Side-chain swaps in a nanobody against a GNAT family acetyltransferase

The starting design was a 118-residue nanobody, modelled with all three CDR loops against an acetyltransferase of the GNAT family.

Target sequence: MELIELQDEDLSKFKMLLQESFQYGYENVYGKCEELILPEKDIDECLKKENSNAYVMKNDDSILGGVIVETNEKTQHNHLDFLFVSTSSQNKGIGQKIWEEIETLYPNTKIWETCTPYFDKRNIHFYVNKLGFHIVEFLNEKNPEPDWDKDHPMRDEEMFRFEKVMK

Starting design: EVQLVESGGGVVQPGGSLRLSCAASGFTIRFFAMYWYRQAAGIERELIATITFGGGTSYVDSVKGRFTISRDNSENTMYLQMNSLRAEDTGLYYCARPLINRPDISYWGQGTLVTVSS

In silico complex, binder last:
């Protein structure tokens, strides 16, 4: 079981498994839905970035999980774009192992950053409790409406931004 | 392919109304926050209205009470109802959708022109 660079032969499967993982996270909260949540093009945009790197954890020819990161060599403020474990391989510590190997591959990183929708409780738990990220921002409008104001619903982007400061 | 196509712009007198549409394809709008921006000549784009995936809305002060953002999930379309239009509302209006894990990055439409002239 080894983390390797994503190869062209694995690309379609990688994207499909990533989409399935996102779908599972949404459906855990809101129930089954027919619409695909994560468009393939969003993944493609992350993969196209100049400093983007993608990796897969494989066992033989089976993809167990994967990760997309984006680096900034000047600042060493790097971004975790996606990390997933295939739905058939969950609860085996694979996600944590992937992340530990990423941290080893990028030892000069000063800060890792990631964002996730607030509803994805499994990813929130995973980033905070397993990977050691901290919630640093709840992405919302800086519109000063009190939470108790029944006439003005609380507005937010419904995203958490996380950071892990490396030592 | 992800696309956002704005429509409904035009020439209107001060005090008039327009309704802008943003037709989305390649994704389902109910899963995303979406934005309206405007850009007057020689000025940077300004975020003017937001709708969250949960349906919450927000506005900059200059449009609050006059503009209403909404969406119709069955038509996969977002709207901006603009009332009591002023000359300073003249500009190019864009809809935008952030990437799901990179809210600092968005897909953009090509814009629709609104001209408010006496």
């Amino acid at each position: 079981m080894e983390l390797i660079e994503l190869q062209d032969e694995d690309l379609s499967k990688f994207k499909m498994l990533l989409q399935e993982s996102f779908q599972y996270g949404y459906e855990n909260v809101y129930g089954k839905c027919e619409e695909l949540i994560l468009p393939e093009k969003d993944i493609d945009e992350c993969l196209k970035k100049e400093n983007s790197n993608a990796y897969v954890m494989k066992n033989d020819d089976s993809i167990l999980g994967g990760v997309i990161v984006e680096t900034n060599e000047k600042t060493q403020h790097n971004h975790l774009d996606f990390l997933f474990v295939s739905t058939s391989s969950q609860n085996k510590g694979i996600g944590q192992k992937i992340w530990e190997e990423i941290e080893t591959l990028y030892p000069n990183t000063k800060i890792w950053e990631t964002c996730t929708p607030y509803f994805d409780k499994r990813n929130i738990h995973f980033y905070v409790n397993k990977l050691g990220f901290h919630i640093v921002e709840f992405l919302n409008e800086k519109n000063p409406e009190p939470d108790w104001d029944k006439d003005h619903p609380m507005r937010d982007e419904e995203m958490f931004r996380f950071e892990k400061v490396m030592k | 392919e992800v696309q956002l196509v704005e429509s409904g712009g035009g020439v209107v007198q001060p005090g008039g109304s327009l309704r802008l549409s943003c037709a989305a394809s390649g994704f389902t709008i109910r899963f995303f926050a979406m934005y309206w921006y405007r850009q007057a000549a020689g000025i940077e784009r300004e975020l003017i209205a937001t709708i969250t995936f949960g349906g919450g809305t927000s506005y900059v002060d200059s449009v609050k009470g006059r503009f209403t953002i909404s969406r119709d999930n069955s038509e996969n379309t977002m709207y901006l109802q603009m009332n009591s239009l002023r000359a300073e509302d003249t500009g190019l209006y864009y809809c935008a959708r952030p990437l799901i894990n990179r809210p600092d990055i968005s897909y953009w439409g090509q814009g629709t022109l609104v001209t408010v002239s006496s």

The binder's CDR1 lay against target Y26, E35, I37 and P39, and its CDR2 against target Y118, F119 and E158. CDR3 met a mixed surface, where the target's aromatic F22 and F82 sat among the acidic D42, E70 and D81.

All structures and binding effects here are computational estimates that experiments would have to confirm. Each trial made one swap in the template, meaning the best binder up to that point.

1. The first swap was R to Y at position 102, in CDR3, where arginine formed salt bridges with target E70 and D81 and rested on H79. With tyrosine in place, the binder was predicted to underperform the template by a wide margin. No reliable bound arrangement emerged, probably because a neutral ring could not replace a positive charge shared between two carboxylates.

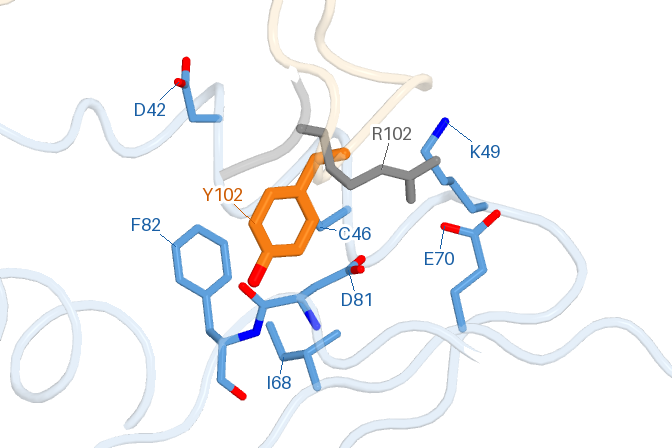
R to Y at position 102, overlaid on the template's pose, with the old side chain gray, the new one orange and target residues, including E70 and D81, blue. In every panel, a dashed line is a polar contact in that particular model; the text follows the consensus of the predictions, so the two can differ.

2. L to K at position 99 changed a CDR3 leucine that lay against target D42. Relative to the template, it greatly weakened the modelled association, and the binder could not be placed with confidence. A nearby acid was apparently not enough to make lysine a substitute for leucine's nonpolar packing.

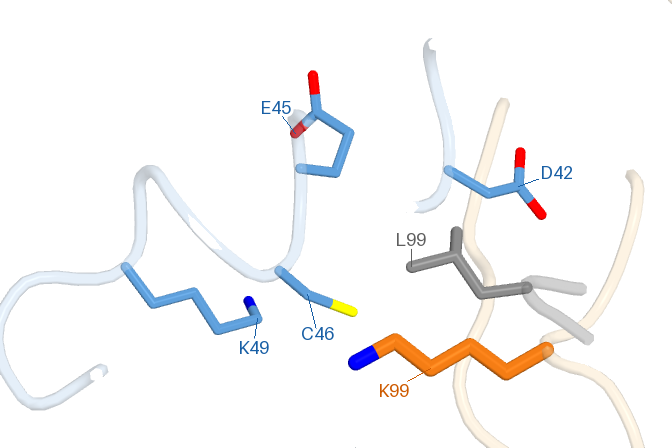
L to K at position 99, overlaid on the template's pose near target D42, E45 and K49.

3. L to I at position 99 gave the same neighbor of target D42 a different shape. The short version: likely worse binding. Isoleucine touched both target D42 and E45, so the contacts did not explain the decline. Its branch close to the backbone may have suited the loop less well.

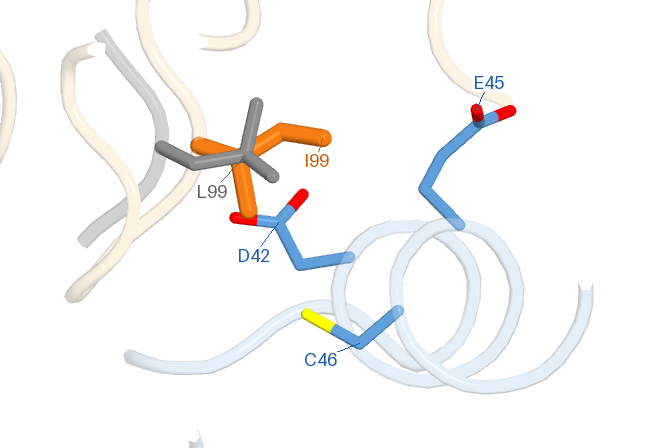
L to I at position 99, with target D42, E45 and C46.

4. R to P at position 102 replaced the arginine that bridged target E70 and D81. Honestly, the mutant looked like a large step backward in the prediction. Its placement was uncertain. Proline presumably forfeited both salt bridges and may also have constrained the loop's backbone.

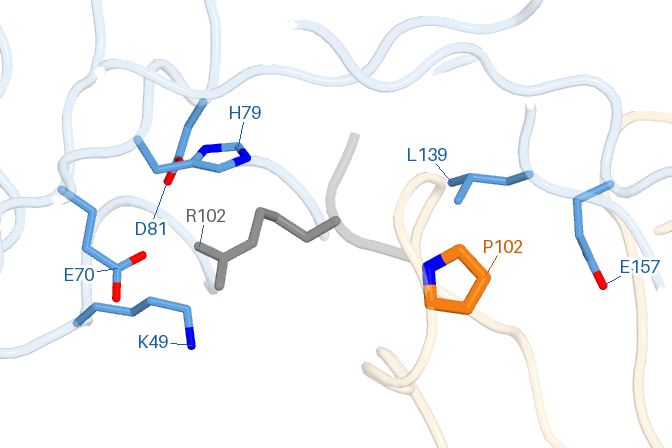
R to P at position 102, overlaid on the template's pose near target E70, H79 and D81.

5. I to F at position 100 altered a CDR3 residue that touched target F22, F82 and P117 and hydrogen-bonded through its backbone to D42. With phenylalanine, the binder was expected to bind more tightly, and it became the template. The residue kept the backbone bond and its contacts with target F22 and F82, left P117, and added packing against I37, L38 and D42. The larger ring probably filled this mostly hydrophobic pocket better, outweighing small contact losses at binder F53 and Y107.

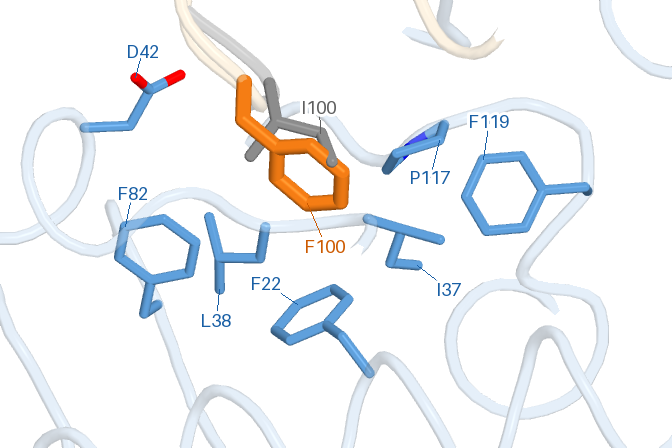
I to F at position 100, with target F22, I37, L38 and F82.

6. N to G at position 101 removed a CDR3 side chain that rested against target M159. Predicted binding went down sharply, leaving no dependable pose. Lost packing and glycine's extra flexibility could both have unsettled the loop.

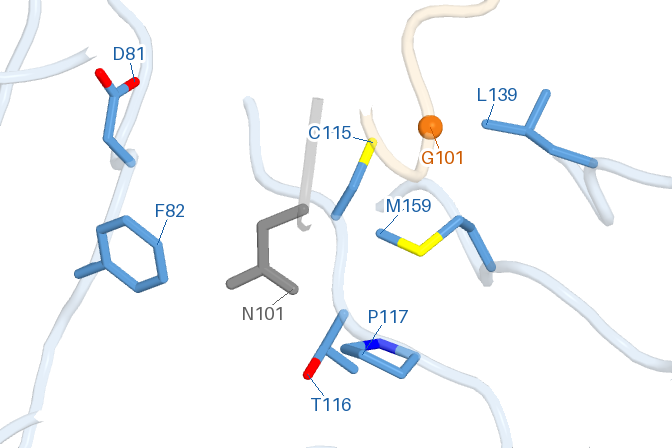
N to G at position 101, overlaid on the template's pose near target D81, F82 and M159.

7. R to T at position 97 replaced the CDR3 arginine that formed a salt bridge with target D42. With threonine in place, the binder fell far short of the template in the calculation, and its position on the target was unresolved. A short, neutral side chain probably lacked both the reach and the charge to hold that acid.

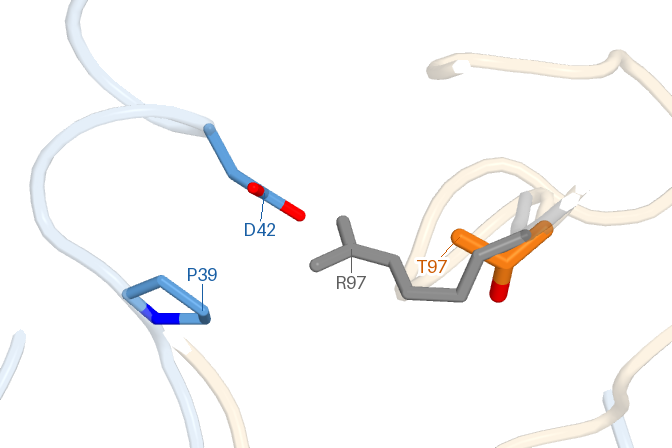
R to T at position 97, overlaid on the template's pose near target P39 and D42.

8. I to D at position 105 changed a CDR3 residue that only grazed target K49. Relative to the template, the predicted association was much weaker, with no trustworthy pose. So slight a contact did not explain the loss. Isoleucine may have supported the loop itself, or aspartate may have been repelled by the largely acidic site.

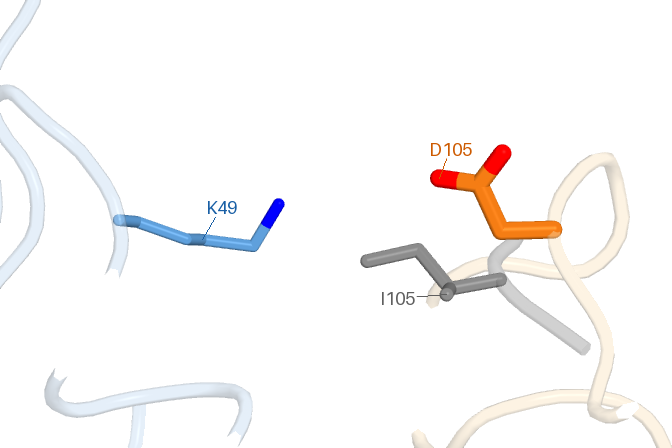
I to D at position 105, overlaid on the template's pose near target K49.

9. R to G at position 102 removed the side chain that paired with target E70 and D81, touched H79 and sat near the like-charged K49. In short, binding was predicted to be far worse. No convincing pose was found. Tyrosine, proline and glycine all lacked arginine's charge, suggesting that the salt bridges mattered more than any repulsion from target K49.

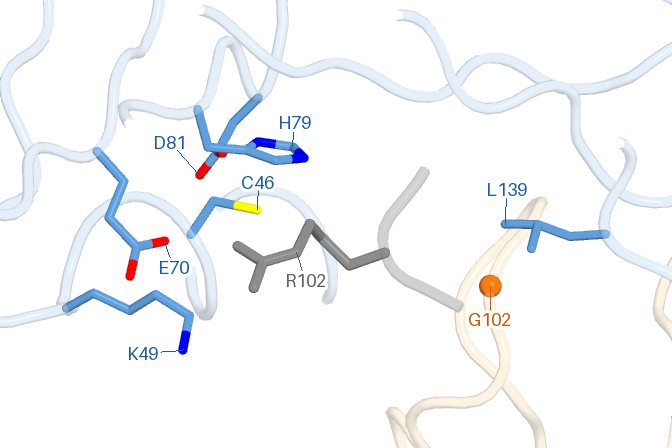
R to G at position 102, overlaid on the template's pose near target K49, E70 and D81.

10. N to F at position 101 put a ring where asparagine met target M159. In the model, this mutant looked like a major setback. The ring reached target F22, F82 and P117, while binder F100 lost its packing against target D42 and F82. The adjacent phenylalanines probably competed for one pocket. Together with the glycine result, this suggested that position 101 needed a modestly sized side chain.

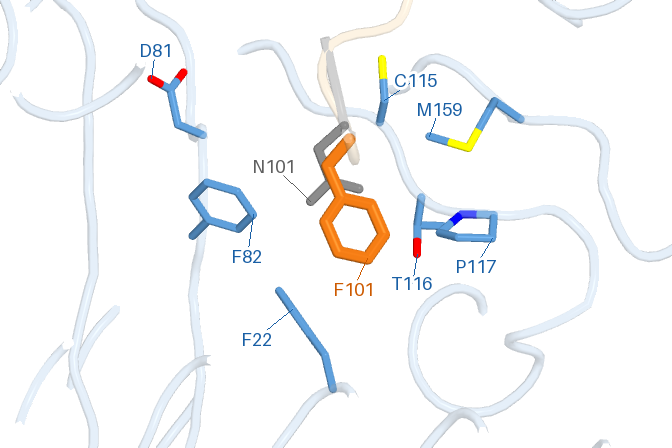
N to F at position 101, with target F22, F82, P117 and M159.

11. Y to F at position 35 removed the hydroxyl from a CDR1 tyrosine that had no persistent target contact in this template. The binder was expected to bind about as tightly as before, and tyrosine was retained. Phenylalanine made no lasting contact either, so the hydroxyl seemed to contribute little in this pose.

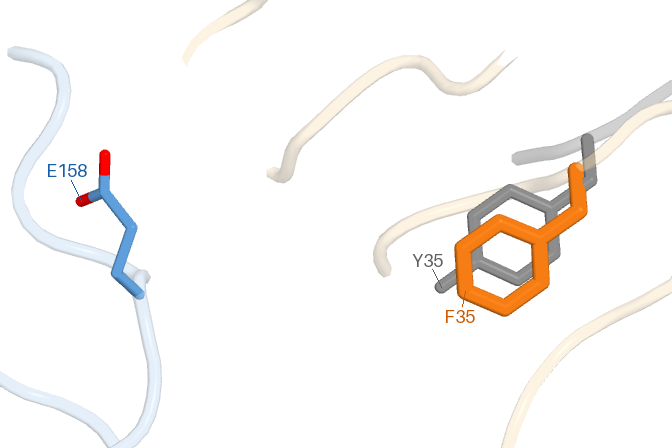
Y to F at position 35, with target E158.

12. F to V at position 100 shrank the residue nestled among target F22, I37, L38, D42 and F82. Computed binding dropped steeply. Valine kept the backbone hydrogen bond to target D42 but packed against only F22 and L38, and the pose shifted, adding a few contacts elsewhere. Phenylalanine's advantage over both valine and isoleucine pointed to a pocket that rewarded bulk.

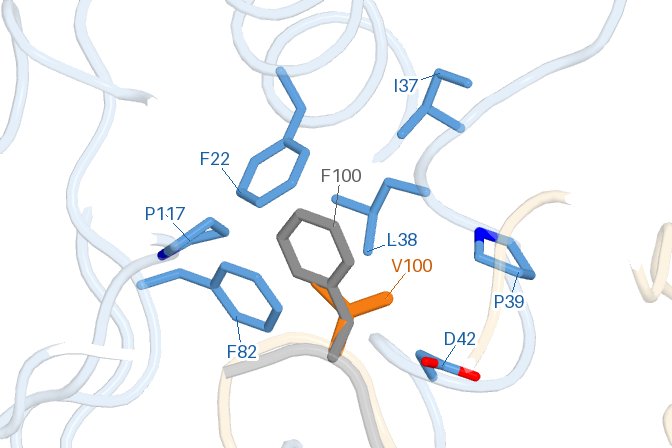
F to V at position 100, with target F22, I37, L38, D42 and F82.

13. P to K at position 98 replaced a CDR3 proline that made no consistent contact with the target. With lysine in place, the binder was predicted to outperform the template, and the swap was carried forward. In a shifted pose, lysine formed salt bridges with target E141 and E158. Binder L99 and R102 each gained a contact, while P103 and Y107 each lost one. The new charge pairing probably helped, though releasing proline's backbone constraint may also have contributed.

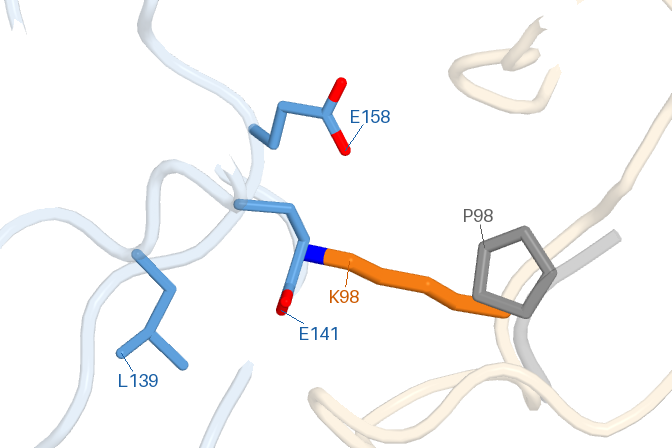
P to K at position 98, with target L139, E141 and E158.

14. Y to K at position 107 changed a CDR3 tyrosine that lay against target K41 and D42 and hydrogen-bonded to the latter. Relative to the template, it severely weakened the computed association. Lysine formed a salt bridge with target E45, but the binder moved, gaining contacts at its A33 and T52 and losing others at V2, F31 and F53. One ion pair apparently could not replace the ring's packing and hydrogen bond.

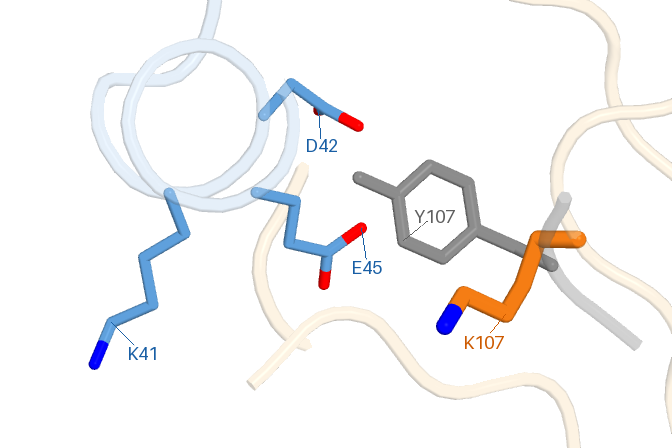
Y to K at position 107, with target K41, D42 and E45.

15. K to R at position 98 exchanged the lysine bridging target E141 and E158 for another positive residue. The short version: likely no real change in binding, so lysine stayed. Arginine paired only with target E158, and binder R102 lost a hydrogen bond to target H79. The tie suggested that positive charge mattered more here than the exact partners.

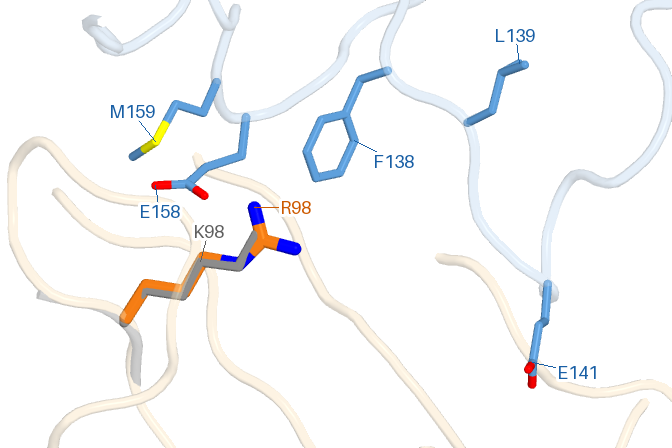
K to R at position 98, with target L139, E141 and E158.

16. G to D at position 54 added a side chain in CDR2, where the glycine backbone hydrogen-bonded to target Y118. This mutant looked like an improvement in the prediction and became the template. Aspartate formed a salt bridge with target R155, and the pose shifted, bringing binder A33, Y35 and L47 against target E157, D156 and M154, respectively. Binder F53 and N101 gave up some contacts. The gain plausibly came from the charge pair together with a closer fit along this target loop.

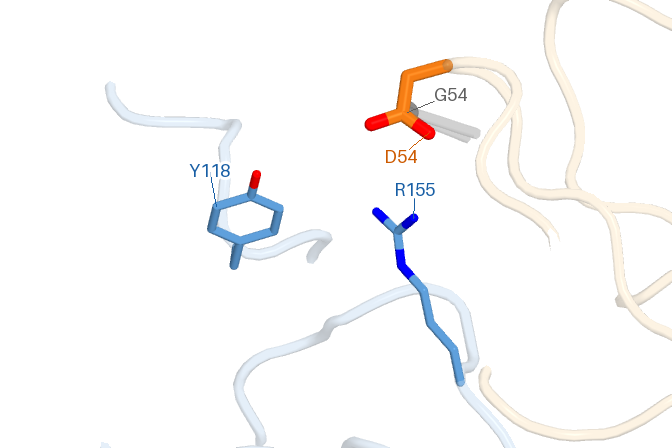
G to D at position 54, with target Y118 and R155.

The best design overall combined I to F at position 100, P to K at position 98 and G to D at position 54. It was predicted to bind far better than the starting design, with a confidently modelled interface.

Final design: EVQLVESGGGVVQPGGSLRLSCAASGFTIRFFAMYWYRQAAGIERELIATITFDGGTSYVDSVKGRFTISRDNSENTMYLQMNSLRAEDTGLYYCARKLFNRPDISYWGQGTLVTVSS

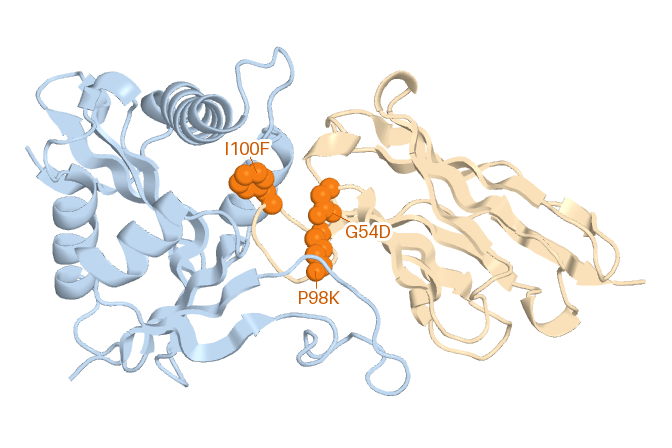
The whole final complex, with the target pale blue, the binder pale orange and the side chains that differ from the start as orange spheres.

The predictions favored a binder whose CDR3 carried the interface by combining hydrophobic packing with well-placed positive charges. Position 100 did best with a large aromatic side chain among target F22, I37, L38 and F82. Arginine was favored at 102 for target E70 and D81, and at 97 for target D42. Either lysine or arginine served at 98, where the lysine's partner in the final pose was target D156. Around these, the models preferred leucine at 99, asparagine at 101, isoleucine at 105 and tyrosine at 107, plus an acid at CDR2 position 54 facing target R155.

The same predictions argued against removing either anchoring arginine, shrinking residue 100, putting isoleucine at 99, or placing glycine or a bulky ring at 101. They also discouraged trading a nonpolar or aromatic residue for a charge merely because an opposite charge lay nearby, as at 99, 105 and 107. New charges were favored where they found a partner without displacing a side chain that already touched the target.